The starting design was a 118-residue nanobody that sat against helices, strands and loops of a colicin D domain-containing protein from Haloferacaceae. All structures and effects described here were computed, not measured.

Target: MGDRHRNSGASTPEKFKHASDFGVSGSWNKENKQKFKRALIDHITDSDTIVIDGTYHNKPVIHLFNTVTNNNVITSQSGEFISGWALSEDQKKHITTTGDL

Starting nanobody: EVQLVESGGGLVQAGGSLRLSCAASGSTFFFILQRWYRQAPGKQRELVASIENTRGIKYVDSVKGRFTISRDNAENTLYLQMNSLKPEDTAVYYCWDLGVGFFHFGYWGQGTQVTVSS

Backbone model:
């Protein structure tokens, strides 16, 4: 496994485009990648974050959903980061009822 | 790659005890934060207990005084001692380790079934 991050700040990879929802803004560079990783760890370990078994694009995933911030982090069942963003109210209803996004 | 393997589950009568183990293979526990979760049928996974490297141990209220989390760093093994078991403790129990893969957040075991009969 490896995150192949050869970006020089010209564009943000799709799975990282919502870093500002987690309090990380600015260009896609080494510093901001580490800040985003830290923010994701803080999110995952937060006491208000619950675990929801569900799907994303019809694949089995784990949602790590914070009920206070409405941020959701999606990982594979093995824990690999897939994506994350602040959910809309409709998305929140979906994952808390069916686990699907 | 870290693999976590739970064992020690089974069928036990109410009031009984079980000791769950979670062994890391392929790699070691990161030793920062480990947790036990459980999932009863039709419910979301719930935190049961956590052990943090520098900050001690926390339990959900429903298990305080009955369950004890511990770890053996030399054996890379996390434990959950479950005493005074009740039917409402019936669930699949999962261990979890924070880990430190690059953008790999948390490692889950496959779970071990605990069934407490009345």
């Amino acid at each position: 496994m490896g995150d192949r991050h050869r970006n020089s700040g010209a564009s943000t990879p799709e799975k990282f485009k919502h870093a500002s929802d987690f309090g990380v803004s600015g260009s896609w560079n080494k510093e901001n990648k580490q800040k985003f990783k830290r923010a994701l760890i803080d999110h995952i370990t937060d006491s208000d974050t619950i675990v929801i078994d569900g799907t994303y694009h019809n694949k089995p995933v784990i949602h790590l959903f914070n009920t206070v911030t409405n941020n959701n982090v999606i990982t594979s069942q093995s824990g690999e980061f897939i994506s994350g963003w602040a959910l809309s109210e409709d998305q929140k209803k979906h994952i808390t009822t069916t686990g699907d996004l | 790659e870290v693999q976590l393997v739970e064992s020690g589950g089974g069928l036990v009568q109410a009031g009984g005890s079980l000791r769950l183990s979670c062994a890391a293979s392929g790699s070691t526990f990161f030793f920062i934060l480990q947790r036990w979760y459980r999932q009863a049928p039709g419910k979301q996974r719930e935190l049961v207990a956590s052990i943090e490297n520098t900050r001690g141990i926390k339990y959900v209220d429903s298990v305080k005084g009955r369950f004890t989390i511990s770890r053996d760093n030399a054996e890379n093994t996390l434990y959950l001692q479950m005493n005074s078991l009740k039917p409402e403790d019936t669930a699949v129990y999962y261990c979890w380790d924070l880990g430190v893969g690059f953008f790999h957040f948390g490692y889950w075991g496959q779970g071990t079934q605990v069934t407490v009969s009345s």

Residues are numbered sequentially along each chain, not by an antibody scheme. In CDR3, F103 and F105 covered a largely hydrophobic patch around target L40 and paired their backbones with target F81 and G79. From CDR1, L33 and R35 met target T45. In the framework, Y37 and W108 lay against target V51, and R45 formed a salt bridge with target D53.

After the first step, F103D/F105L/G106Y in CDR3, the modelled interface was plausibly more stable. D103 kept the backbone pairing but traded aromatic packing for hydrogen bonds to target S11 and a salt bridge with target K15, natural partners for a carboxylate. L105 still covered target L40, I44 and F81. Where glycine had offered almost nothing, Y106 lay against target L64, T75 and G79 and hydrogen-bonded to T75. The pose shifted, and no edit could be credited alone. This variant became the current lead.

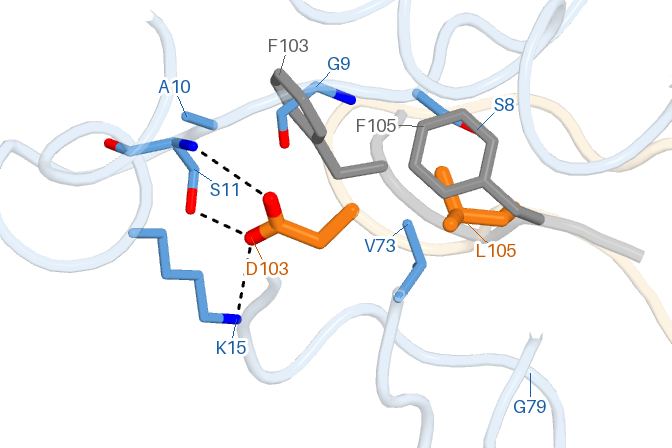
F103D and F105L near target S11, K15 and G79, with old side chains gray, new ones orange and target residues blue. In every panel, a dashed line is a polar contact in that particular model; the discussion ignores those that don't recur across predictions.

Checked in silico, H104Q looked like an upgrade and was carried forward. Glutamine kept histidine's hydrogen bond to the backbone of target S78 while giving up its packing along target S78, G79 and E80. A flexible amide may have made that bond more comfortably than a ring, though the contacts did not establish why.

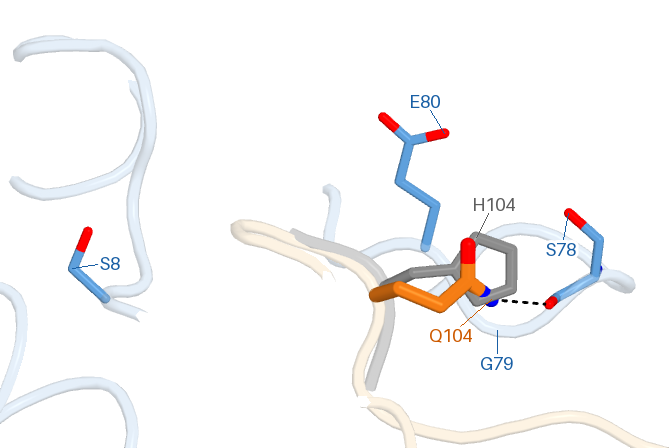
H104Q beside target S78, G79 and E80.

Upon F31L/N53R/L98Y, the complex was predicted to form far less readily. Binder F31 and N53 had made no lasting contact, whereas L98 had rested on I41 in a target helix. Tyrosine may have been too bulky there, but the variant could not be placed reliably, leaving the cause uncertain.

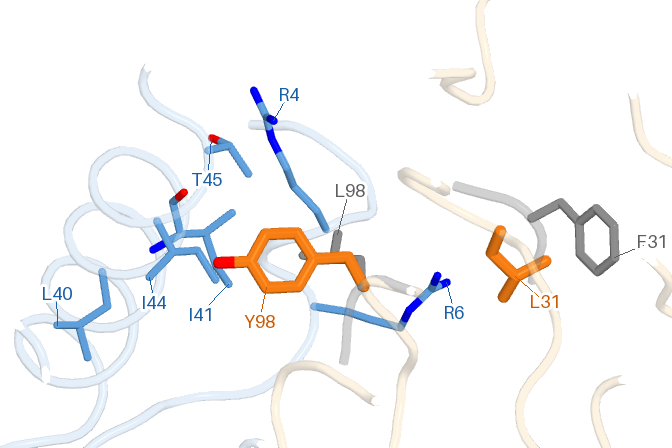
L98Y and F31L laid onto the earlier design's pose, near target R6, I41 and I44.

The model indicated impaired binding for N53K/Q104I/Y106F. Binder position 53 stayed out of contact. I104 leaned on target E80 instead of bonding to the target S78 backbone, and F106 retained most of the ring's packing but had no hydroxyl for target T75. Losing these hydrogen bonds was a likely cost.

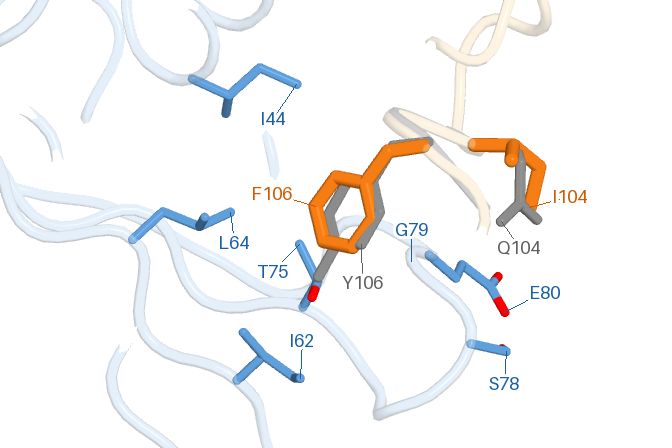
Y106F and Q104I among target L64, T75, S78 and E80.

With the current lead as the baseline, L33K/R55K/Y107D lowered predicted affinity. K33 touched target T45 as leucine had, binder position 55 remained unengaged, and D107 only grazed target S78, like the tyrosine before it. These unchanged contacts did not explain the decline.

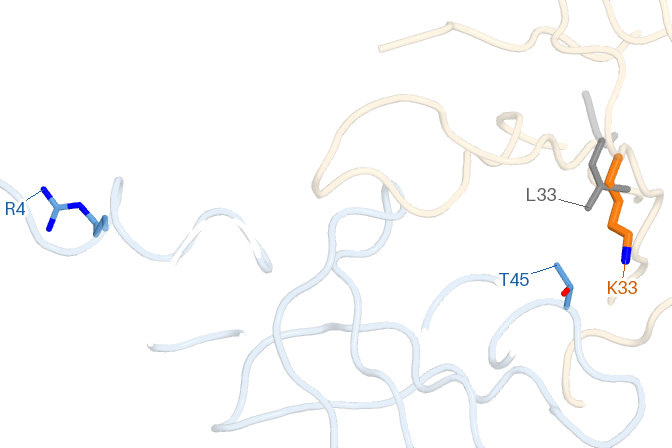
L33K near target R4 and T45.

The computed interface after L98F/F102L/D103Q was much less stable. F98 added target I44 to its contact with I41, and L102 moved from target S8 to F16, F36 and K37. Q103, however, lost the bonds to target S11 and held target K15 by a hydrogen bond in place of a salt bridge. Binder G101 also released target K37. The added hydrophobic contact apparently could not repay these polar losses.

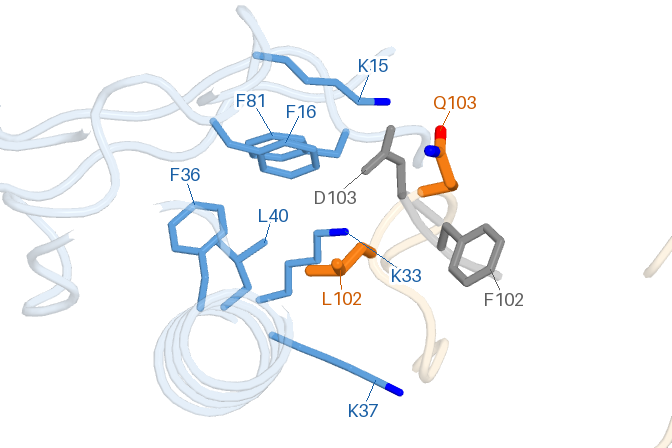
D103Q and F102L near target K15, F16, F36 and K37.

In silico, F30W/D103N/Q104P looked like a downgrade. W30 lost a glancing contact with target R6. N103, similar to aspartate in shape but neutral, lay against target E80 without the bonds to target S11, K15 or F81. P104 touched target G79 and gave up the bond to S78. Either the missing charge or proline's constrained backbone could have unsettled this stretch.

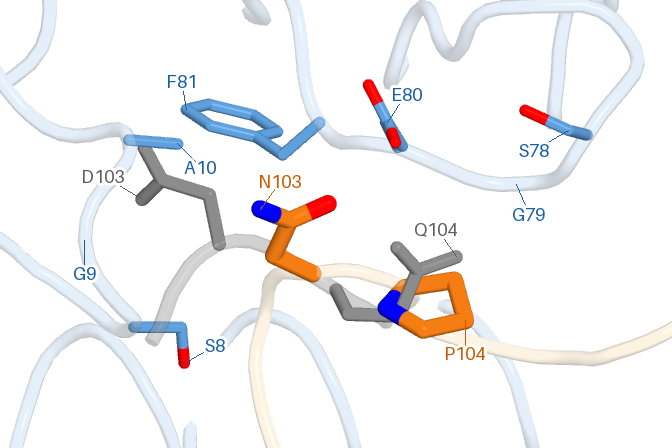
D103N and Q104P near target A10, G79, E80 and F81.

With G99F/V100L/Q104V, the complex was expected to form far less readily. The larger side chains found little to hold: F99 had no stable partner, and L100 merely brushed target K37 and I41. V104 exchanged the hydrogen bond to target S78 for contact with E80. Binder D103 also lost its salt bridge, suggesting that the disturbance had spread along CDR3.

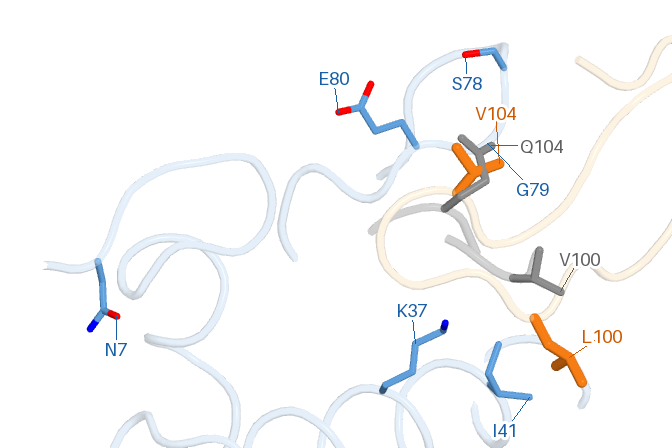
Q104V and V100L near target K37, I41, S78 and E80.

For L33H/F102G/Y106G, the model returned severely impaired binding. Removing the Y106 side chain gave up packing against target I44, L64 and T75, along with its hydrogen bond, plausibly a major loss. In a shifted pose, H33 moved from target T45 to T49 and V51, and binder R35 also left T45. G102 made a backbone hydrogen bond to target K37 in place of the ring's contact with target S8.

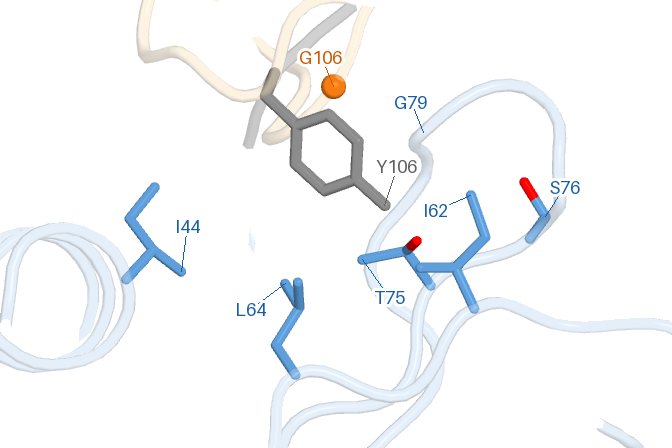
Y106G beside target I44, L64 and T75.

Relative to the current lead, F30T/G99L/Y107N sharply lowered predicted affinity. T30 and N107 lost faint contacts with target R6 and S78, while L99 reached target I41 in a different pose. Glycine may have allowed a loop shape that leucine disfavored, but this step did not separate the edits.

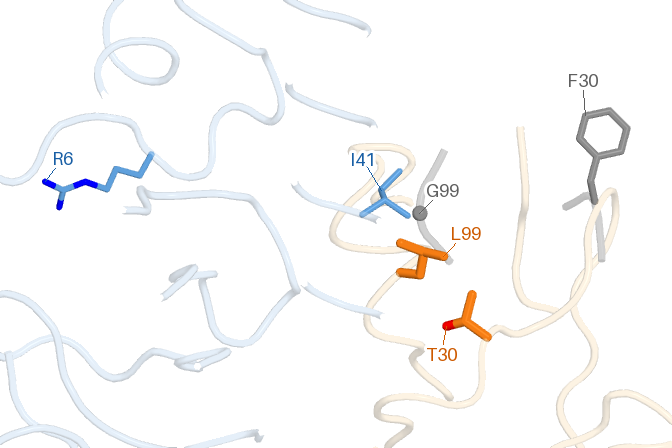
G99L and F30T with target R6 and I41.

After L33F/G99F/Q104W, the modelled interface was far less stable. F33 still met target T45, and F99 found no partner. W104 left target S78 to bond with N7 and spread over K37, I41, I44 and F81. The pose shifted, with binder L98 losing target I41 and binder D103 losing contacts with target S11. Accommodating the indole may thus have displaced more useful interactions.

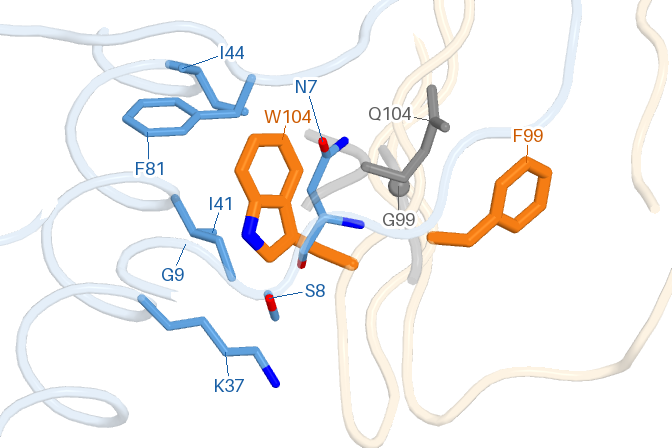
Q104W and G99F near target N7, I41 and F81, with the old binder laid onto the new pose.

Assessed computationally, I32V/G101F/F102S appeared to be a downgrade. V32 lost contact with target R4, S102 no longer rested on target S8, and the backbone bond to target K37 passed from binder position 101 to 102. D103 lost its salt bridge and part of its hold on target S11, perhaps because replacing the nearby glycine reshaped the loop.

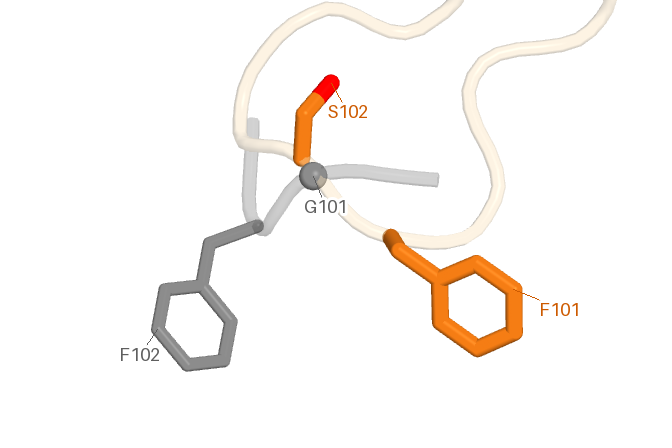
F102S and G101F, with the old binder laid onto the new pose and no target residue close enough to draw.

Upon R55N/L98A/D103Q, the complex was predicted to form less readily. N55 remained out of contact, and the short A98 no longer reached target I41. Q103 preserved the backbone pairing with target F81 but engaged neither S11 nor K15. Both the hydrophobic and the polar losses may have counted, despite new framework contacts along target V51 to D53.

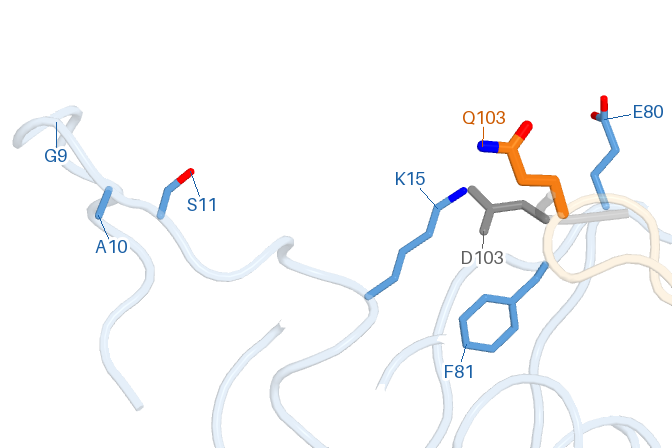
D103Q near target S11, K15 and F81.

The model gave strongly impaired binding for N53S/L105V/Y107F. S53 stayed unengaged and F107 still skimmed target S78, so the clearest change lay at binder position 105. Valine kept the backbone bond to target G79 and contact with I44, but lost K37, L40 and F81. It was probably too short to fill that patch.

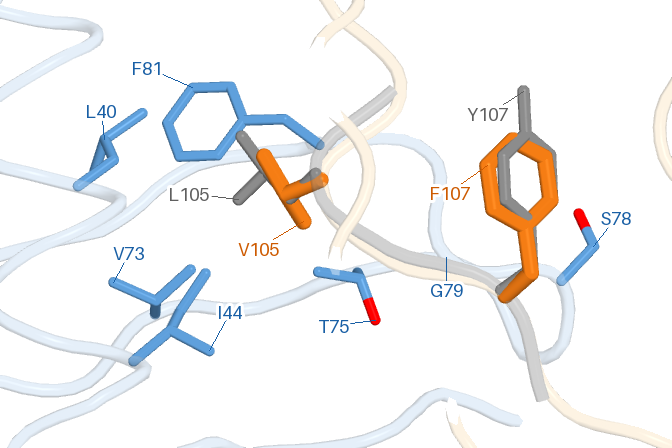
L105V and Y107F near target L40, I44, S78 and F81.

Against the current lead, D103K alone lowered predicted affinity. The backbone pairing with target F81 survived, but the bonds to target S11 and K15 vanished, and binder L105 slipped off target L40 and I44. Aspartate had sat near the like charge of target E80, yet lysine gained no salt bridge there. This isolated edit suggested that satisfying S11 and K15 mattered more than avoiding that repulsion.

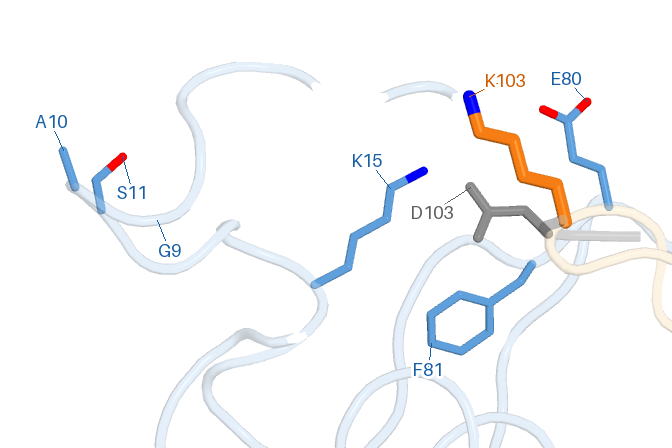
D103K among target S11, K15 and E80.

The predicted interface after E52D, in CDR2, was much less stable. Glutamate had made no lasting target contact, whereas aspartate touched target V51 in a different pose. The contacts did not explain so large an effect from removing one methylene group; E52 may have supported the nanobody's own loop arrangement.

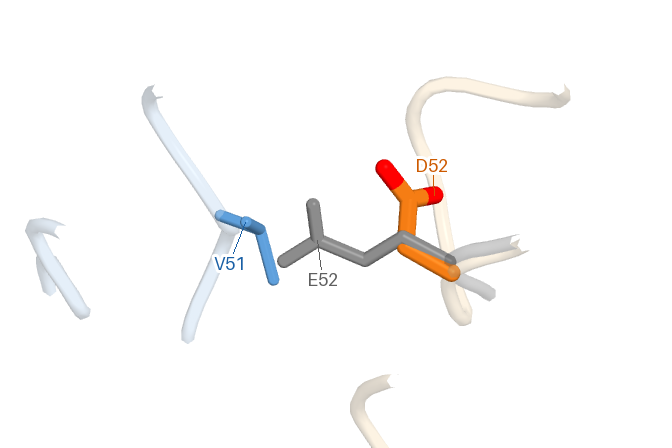
E52D beside target V51, with the old binder laid onto the new pose.

Checked in silico, D103G/L105I/Y106F looked like a large downgrade. G103 had no side chain for target S11 or K15. I105, branched closer to its backbone than leucine, touched target I44 and T75 but left K37, L40 and F81. F106 kept its packing without the hydrogen bond to target T75. The backbone pairings persisted, suggesting that they were insufficient without matching side chains.

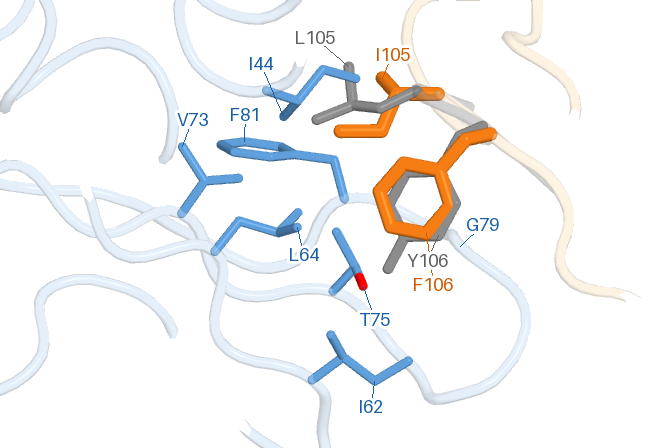
L105I and Y106F among target I44, L64, T75 and F81.

With F31L/I32N/F102G, the complex was predicted to form more readily, and this variant became the current lead. L31 remained out of contact, and N32 gave up packing against target R4. G102 shed the ring's contact with target S8 and took over binder G101's backbone bond to target K37, while binder Y37 gained contact with target V51. Glycine may have eased the turn into D103, but no edit was isolated, and both F31L and F102G had appeared in unsuccessful combinations.

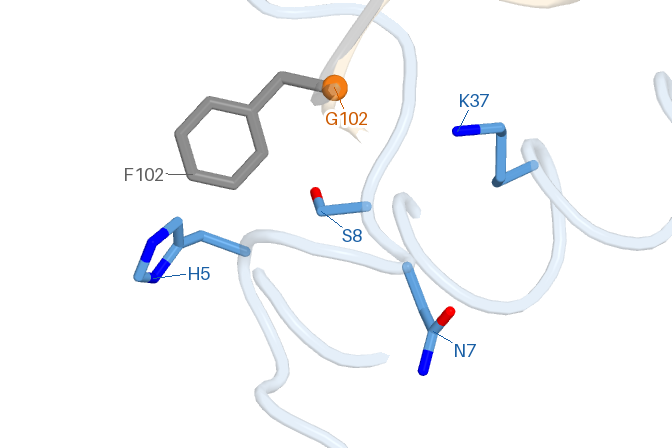
F102G near target N7, S8 and K37.

That lead was the best design overall, with predicted binding far better than at the start and a confidently modelled interface. It carried F31L/I32N/F102G/D103 in place of the original residues, together with the rest of the CDR3 changes; written in full, its edits were F31L/I32N/F102G/F103D/H104Q/F105L/G106Y.

Final nanobody: EVQLVESGGGLVQAGGSLRLSCAASGSTFFLNLQRWYRQAPGKQRELVASIENTRGIKYVDSVKGRFTISRDNAENTLYLQMNSLKPEDTAVYYCWDLGVGGDQLYYWGQGTQVTVSS

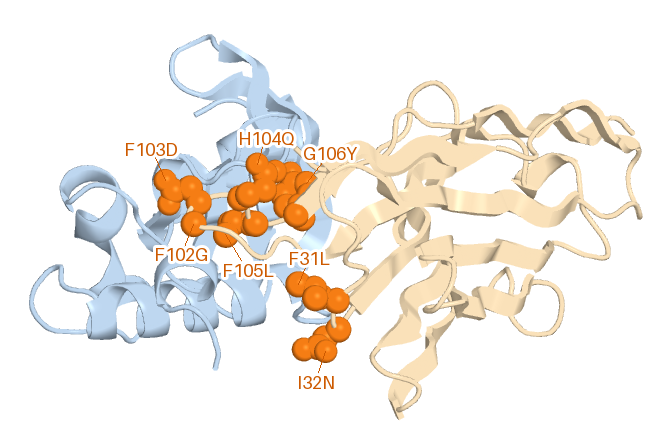
The whole final complex, with the target pale blue, the binder pale orange and side chains that differ from the start as orange spheres.

Against this target, the predictions favored a CDR3 that paired its backbone with target G79 and F81 and carried closely matched side chains. Binder position 103 was best served by aspartate, facing target S11 and K15, and position 104 by glutamine, bonding to the target S78 backbone. Position 105 suited leucine, which reached target L40, I44 and F81, and position 106 suited tyrosine, with a ring for target L64 and a hydroxyl for target T75. Binder L98, L33 and R35 added support along the target helix from I41 to T45, while framework Y37, Q39 and R45 held target V51 and D53.

The predictions disfavored reversing the charge at binder position 103 and shortening binder E52. On the weaker evidence of combined edits, they also argued against a neutral residue at 103, hydrophobic residues at 104, valine or isoleucine at 105, loss of the hydroxyl at 106, and bulky replacements for glycines 99 and 101. Extra hydrophobic contact was generally a poor trade when it came at the expense of the CDR3 hydrogen bonds and salt bridge.